# A minibinder against an Enterococcus flavodoxin-like protein

The binder covers a surface made of an exposed strand edge, a glycine-containing loop and the helix that follows it, with a tryptophan to one side. The target is a flavodoxin-like domain-containing protein from Enterococcus, and the binder has 65 residues.

Target sequence: MTSIIIFFSRAGENYIDGKKKMISVGNTERLARIISEQTQLAAYSIRPIVPYPVNYEEAVEQARLEKLQAQRVDYQKDPIDLEKIKTVFLGFPNWWGTYPRIIQTFLADHEWKDKVIYPFCTHEGSAFGSSLEELSLVCSGAEIKTGLAIRGSKSERADTAIKNWLLSYSKQQS

Starting binder: GKLFKVVTADEEDQPFFMIIQLYMIAHKAGDKKLAIENLEKLLKNPDLNDDEKYYFKELYKEELQ

Computed backbone of the complex, before any changes:
Amino acid sequence: MTSIIIFFSRAGENYIDGKKKMISVGNTERLARIISEQTQLAAYSIRPIVPYPVNYEEAVEQARLEKLQAQRVDYQKDPIDLEKIKTVFLGFPNWWGTYPRIIQTFLADHEWKDKVIYPFCTHEGSAFGSSLEELSLVCSGAEIKTGLAIRGSKSERADTAIKNWLLSYSKQQS
Amino acid sequence: GKLFKVVTADEEDQPFFMIIQLYMIAHKAGDKKLAIENLEKLLKNPDLNDDEKYYFKELYKEELQ
């Protein structure tokens, strides 16, 4: 069985412990890297055709408008053949109570029947919000496993939480 | 409505996420009174950042309409 990590993450200005910082690796990508290191799985970054603003407030407002308008957000196509993949670790930040619209766009472009999804997210206190319900609707026929929610400010210290979360995945692979 | 299981690194995030899910269930059922009660519980959290406060306040305004 083939597994992959797929995620969206935004670098640039982000809040870390209540302070704005310029980061070159977004918080969700930090989680994806730790999962990749612990599983040896390849990680694929969903990248928008038009990058989000570096400025935090501009990015937040763009995300709000994208959600309000149910906007399709185009992403760069990569040669990943999802038809051959059984298990997907799906990562995203919680934006405005759910996953970003680019995730919705990506999910709607693919078939998820009989796949297994391990969702993981970064957030500032609302965990997955409504994203798991949205995920179950758009990914009809997929099995959604227990998700992992890590506060973005703690993304660099998530090794133990990820290791424990992965125990059920590792056991199934044996 | 459905309840999803999650692992959170912070134990306080577990009951907060449950209230979010109960809000969504009440909202889908058209139970405005219960939806508003759960949003009020969410807004009482002193640890909400400004974006979370704005988000839940907008949901609260929508339920009052």

The binder's N-terminal segment pairs its backbone with target Gly147 and Ala149. Its first and third helices share the target loop from Glu124 to Gly129, and the third also reaches target Trp96.

All structures here are predicted, and the changes in binding are calculated from them rather than measured. Each step mutates the parent, meaning the best design so far.

## Step 1: F4Y, K28H and Y54L

Together, F4Y, K28H and Y54L score far below the starting design, which remains the parent. There, binder Phe4 rests on target Leu132, Glu133 and Ser136, while binder Lys28 and Tyr54 meet target Glu133 and Trp96, respectively. The variant cannot be placed reliably, and no single mutation can be blamed.

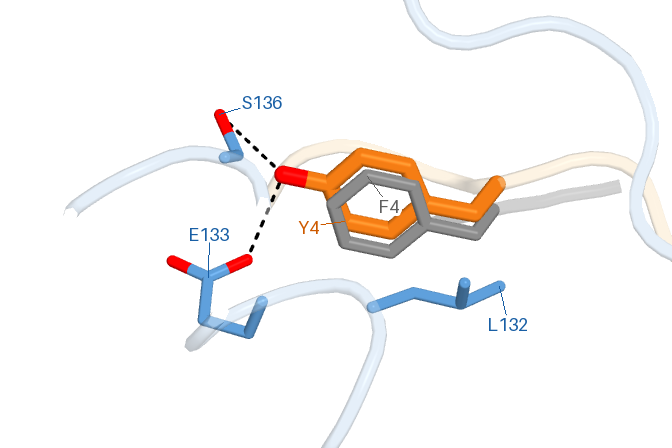
F4Y, with the old side chain gray, the new one orange, and target Leu132, Glu133 and Ser136 blue. Here and below, any dashes link polar atoms that lie close in one sampled model; the text goes by what most predictions agree on, which may be fewer bonds.

## Step 2: D10W

D10W weakens predicted binding and is dropped. Binder Asp10 forms salt bridges with target Arg151 and Lys154. The new pose is uncertain, but a neutral indole cannot replace that charge pairing.

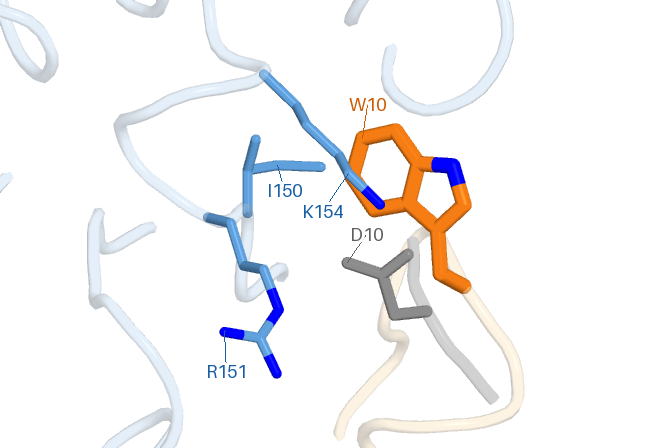
D10W beside target Ile150, Arg151 and Lys154.

## Step 3: F4W

F4W gives a better predicted binder and is carried forward. Tryptophan keeps the contacts with target Leu132, Glu133 and Ser136, reaches Ile144 and hydrogen-bonds to Glu133. The larger ring seems to cover this patch more fully, outweighing losses that include the backbone bond from binder Lys5 to target Gly147.

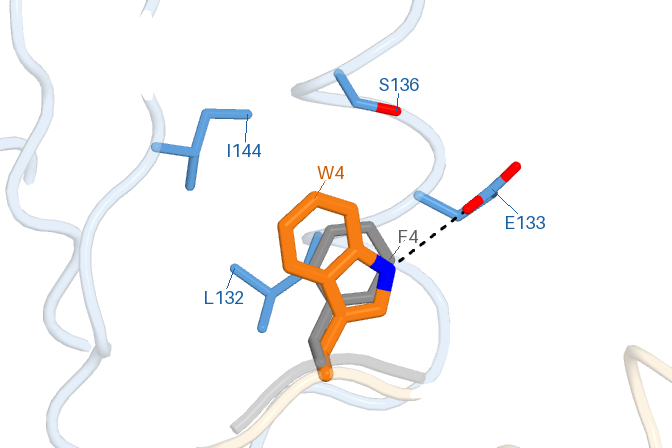
F4W with target Leu132, Glu133, Ser136 and Ile144.

## Step 4: K2H

K2H leaves predicted binding essentially unchanged, so the parent stays. Neither side chain makes a lasting target contact from this spot near the binder's N-terminus.

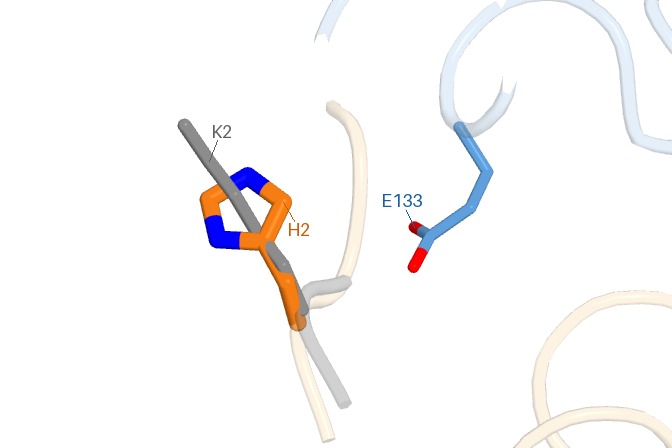
K2H shown with target Glu133.

## Step 5: E52Q

With E52Q, the design is much less likely to bind, by the model. Glu52, on the binder's third helix, hydrogen-bonds to target Ser126. Glutamine is similar in shape but neutral, which suggests the carboxylate matters, although the variant has no dependable pose to inspect.

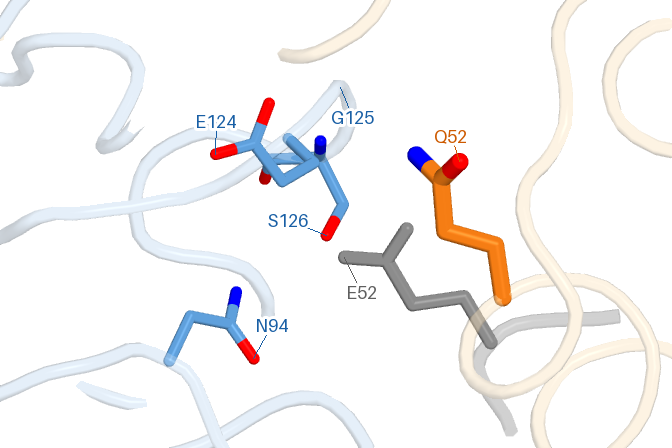
E52Q laid onto the parent's pose, with target Asn94, Glu124, Gly125 and Ser126.

## Step 6: T8W, D10Y and F16N

Combining T8W, D10Y and F16N makes a far poorer predicted binder. Binder Thr8 only grazes target Ala149, but the other mutations remove the charge facing target Arg151 and Lys154 and the ring covering Gly125 and Ser126. The variant's placement is uncertain, and the effects cannot be separated.

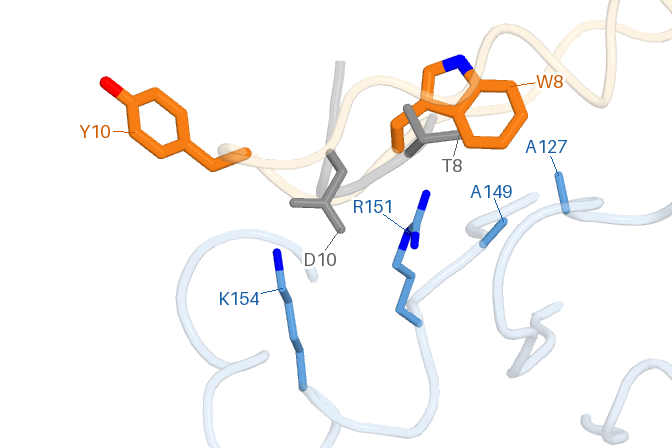
D10Y and T8W laid onto the parent's pose, with target Ala127, Ala149, Arg151 and Lys154.

## Step 7: V6K

V6K scores far below the parent. Binder Val6 sits against target Phe128, and a charged side chain probably suits that nonpolar contact badly. The model finds no convincing arrangement for the variant.

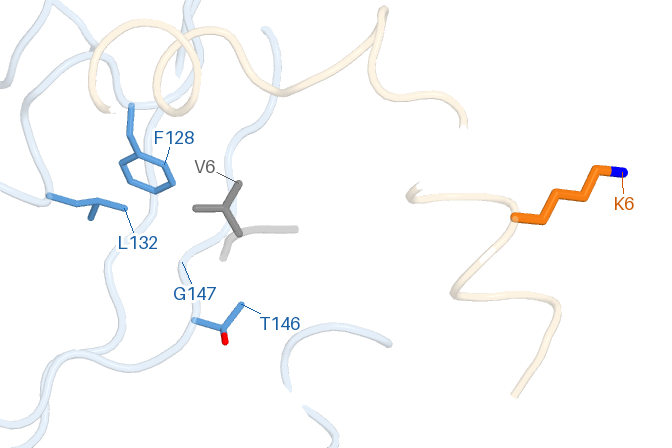
V6K laid onto the parent's pose, with target Phe128, Leu132, Thr146 and Gly147.

## Step 8: D51R

Predicted binding is much stronger with D51R, which joins F4W in the parent. From the binder's third helix, Asp51 touches target Val60 and Trp96. Arginine keeps both, lies against and hydrogen-bonds to target Tyr56, and forms a salt bridge with target Glu124, which also gains a hydrogen bond from binder Asn49. Reversing the charge plausibly turns repulsion into attraction.

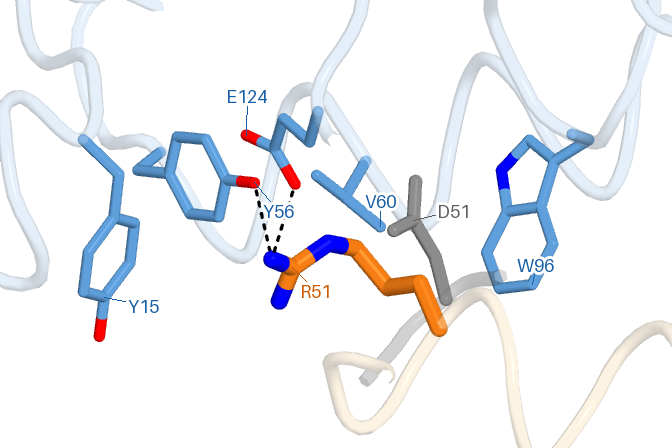
D51R among target Tyr15, Tyr56, Val60, Trp96 and Glu124.

## Step 9: V7I

V7I scores above the parent and is kept. Isoleucine preserves valine's backbone bonds to target Gly147 and Ala149 and its contacts with Leu148 and Trp165, and adds Thr146. Binder Ala9 also settles against target Ile150. The extra carbon appears to fill space while retaining the beta branching that suits an extended chain.

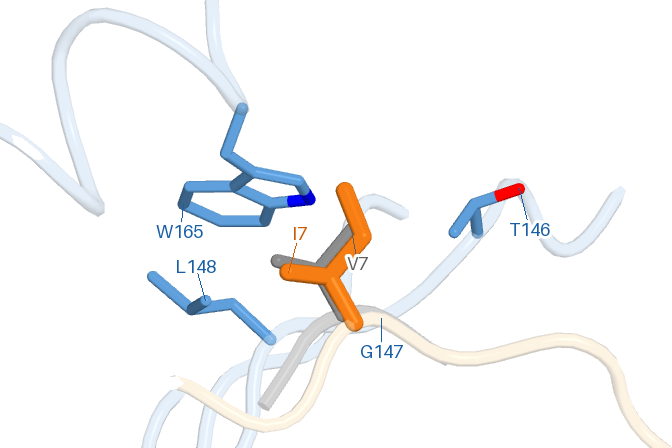
V7I with target Thr146, Gly147, Leu148 and Trp165.

## Step 10: F16A

F16A yields a poorer predicted binder, and the parent stands. Phe16, on the binder's first helix, covers target Gly125 and Ser126, whereas alanine hardly reaches Gly125. Binder Asp10 also loses its salt bridge to target Arg151. New contacts, including those from binder Asp47 and Leu48 to target Arg151 and Gly125, apparently fail to compensate.

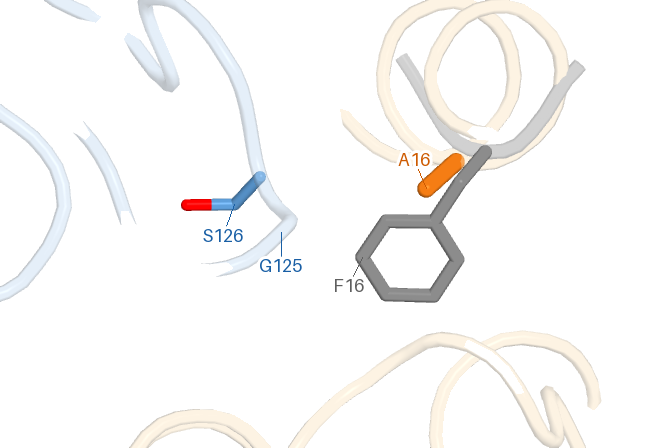
F16A beside target Gly125 and Ser126.

## Step 11: T8M

Predicted binding is weaker with T8M. Both side chains merely brush target Ala127 and Ala149, so the local contacts do not explain it. Elsewhere, binder Glu52 loses a hydrogen bond to the backbone of target Ser126, which may contribute.

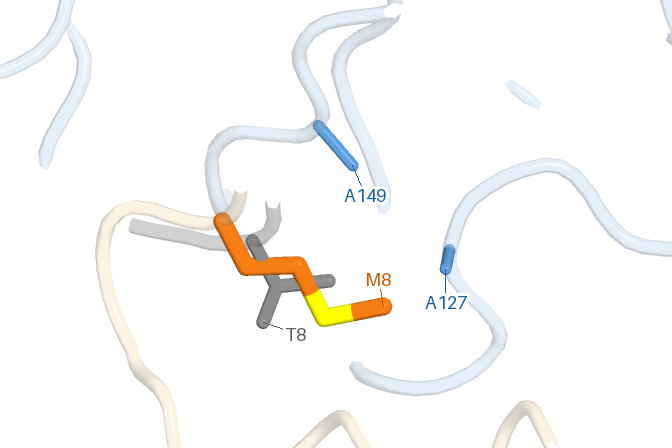
T8M near target Ala127 and Ala149.

## Step 12: V6S

V6S makes binding much less likely, by the model. Serine still touches target Phe128, but a small polar group presumably covers the ring less well than valine does. The drop comes despite a new hydrogen bond from binder Tyr55 to target Lys67.

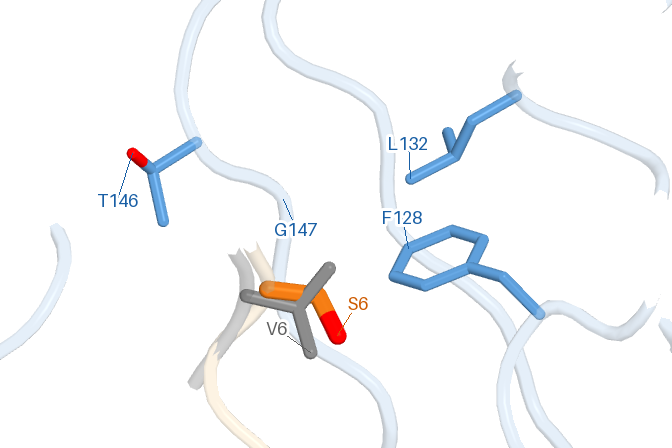
V6S with target Phe128, Leu132, Thr146 and Gly147.

## Step 13: W4K

W4K is a far poorer predicted binder than the parent. Binder Trp4 spans target Leu132, Glu133, Ser136 and Ile144, while the lysine variant has no trustworthy pose. Lysine could in principle pair with that glutamate, so the patch seems to prefer a broad ring to a complementary charge.

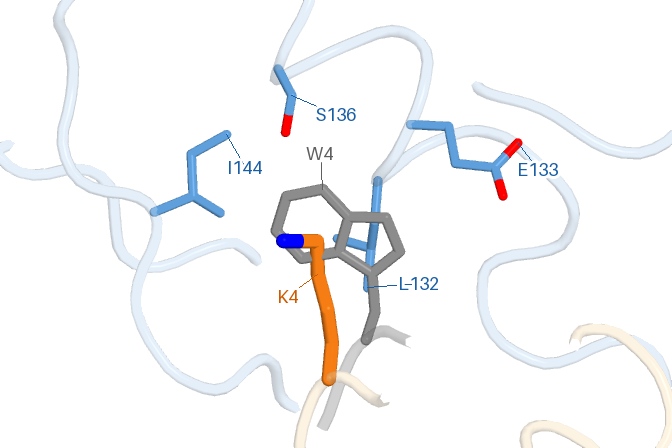
W4K beside target Leu132, Glu133, Ser136 and Ile144.

## Step 14: V6L

V6L sharply weakens predicted binding. Leucine still meets target Phe128, but binder Ala9 loses its backbone bond to target Ala149 and its contact with Ile150, and binder Trp4 loses its hydrogen bond to target Glu133. Taken with the lysine and serine results, this suggests the site needs valine's compact shape as well as its hydrophobicity.

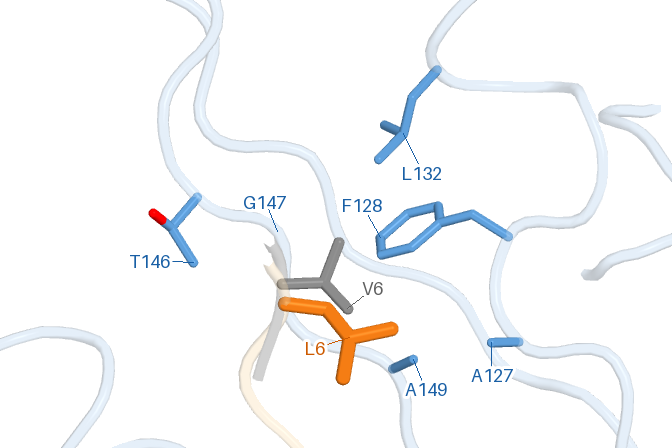
V6L among target Ala127, Phe128, Leu132, Thr146, Gly147 and Ala149.

## Step 15: F16A, D47Y and L48I

F16A, D47Y and L48I together score above the parent, and all are carried forward. Binder Ala16 again gives up most of the ring's contact, and Asp10 again loses its bridge to target Arg151. However, binder positions 47 and 48, which have no steady contacts in the parent, now engage. Tyr47 makes a backbone hydrogen bond to target Arg151, and Ile48 rests on target Gly125. Binder Asn49 also pairs its backbone with target Glu124, and binder Arg51 reaches target Tyr15.

Since F16A alone scores below the same parent, the gain presumably depends on one or both loop mutations. Their shares cannot be separated, nor can we tell whether they need the room that alanine leaves.

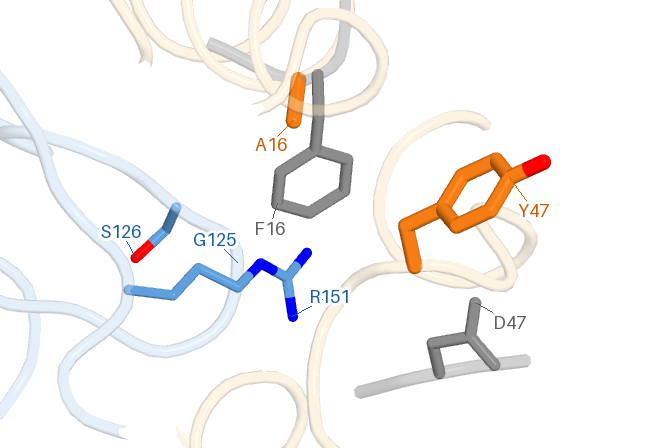
F16A and D47Y with target Gly125, Ser126 and Arg151.

## Step 16: D10M

D10M scores far below the new parent. Methionine touches target Arg151 and Lys154 but cannot keep aspartate's salt bridge to Lys154, and binder Ala9 loses its backbone bond to target Ala149. As with tryptophan here, bulk seems no substitute for charge.

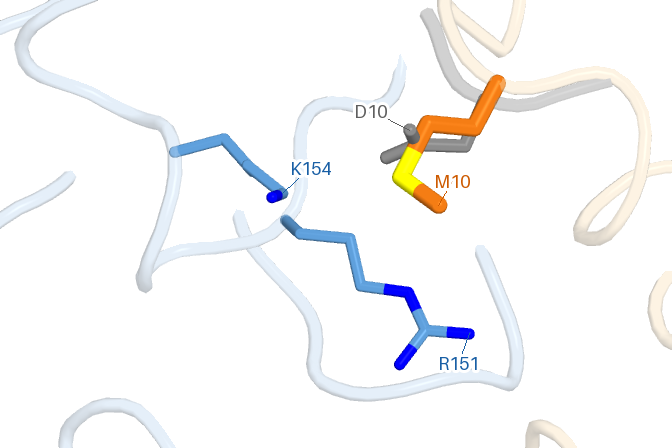
D10M beside target Arg151 and Lys154.

## Step 17: E52Y

E52Y weakens predicted binding and is not kept. Binder Glu52 hydrogen-bonds to the backbone of target Glu124, Gly125 and Ser126, and to the serine's side chain. Tyrosine only leans on Glu124, and the bond from binder Ala9 to target Ala149 disappears. Together with the glutamine result, this points to a loop suited to holding a carboxylate.

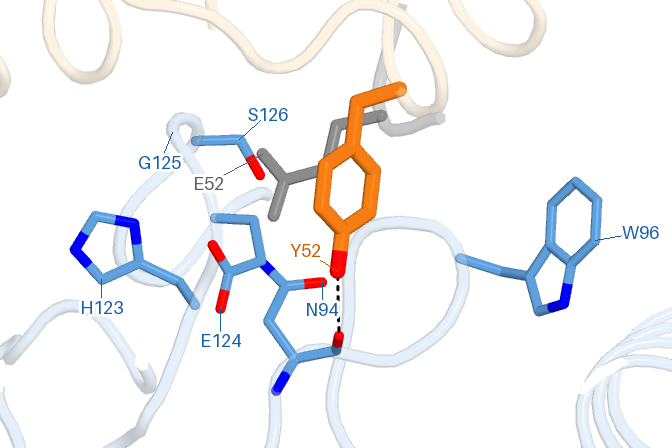
E52Y among target Asn94, Trp96, His123, Glu124, Gly125 and Ser126.

## The design with F4W, V7I, F16A, D47Y, L48I and D51R

The best design overall comes from step 15. Its predicted binding is much stronger than that of the start, and its interface is modelled with confidence.

Final binder: GKLWKVITADEEDQPAFMIIQLYMIAHKAGDKKLAIENLEKLLKNPYINDREKYYFKELYKEELQ

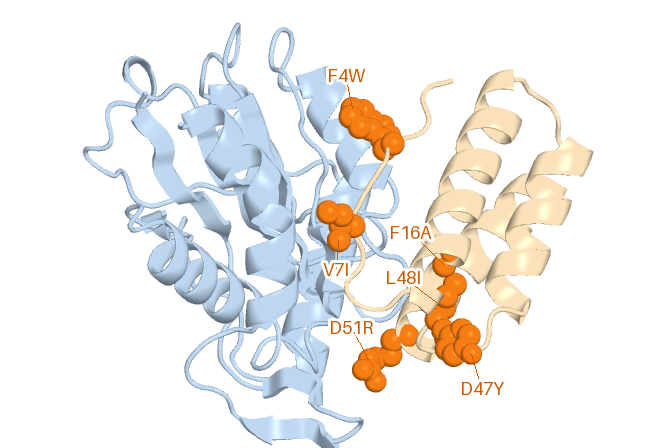
The final complex, with the target pale blue, the binder pale orange and side chains that differ from the start as orange spheres.

## What this target wants from a binder

The predictions favor an extended binder segment whose backbone, at positions 7 and 9, pairs with target Gly147 and Ala149. Along it they prefer tryptophan at 4 against target Leu132 and Ile144, valine at 6 against Phe128, isoleucine at 7 against Leu148 and Trp165, and aspartate at 10 facing Lys154.

At the target's Glu124 to Ser126 loop, they favor a carboxylate at binder position 52, with binder residues 47 to 49 drawn in alongside. Arginine is preferred over aspartate at binder position 51, where it ends up against target Tyr15 and Tyr56. Binder Asp13, Phe17, Ile20, Met24, Tyr54, Tyr55 and Phe56 add a salt bridge and largely nonpolar cover, though none is tested alone.

By the model, the changes to avoid are removing the negative charge at binder position 10 or 52, putting lysine at 4, and making position 6 polar or bulkier. Trimming binder Phe16 is unfavorable alone, and appears in a better predicted binder only alongside D47Y and L48I.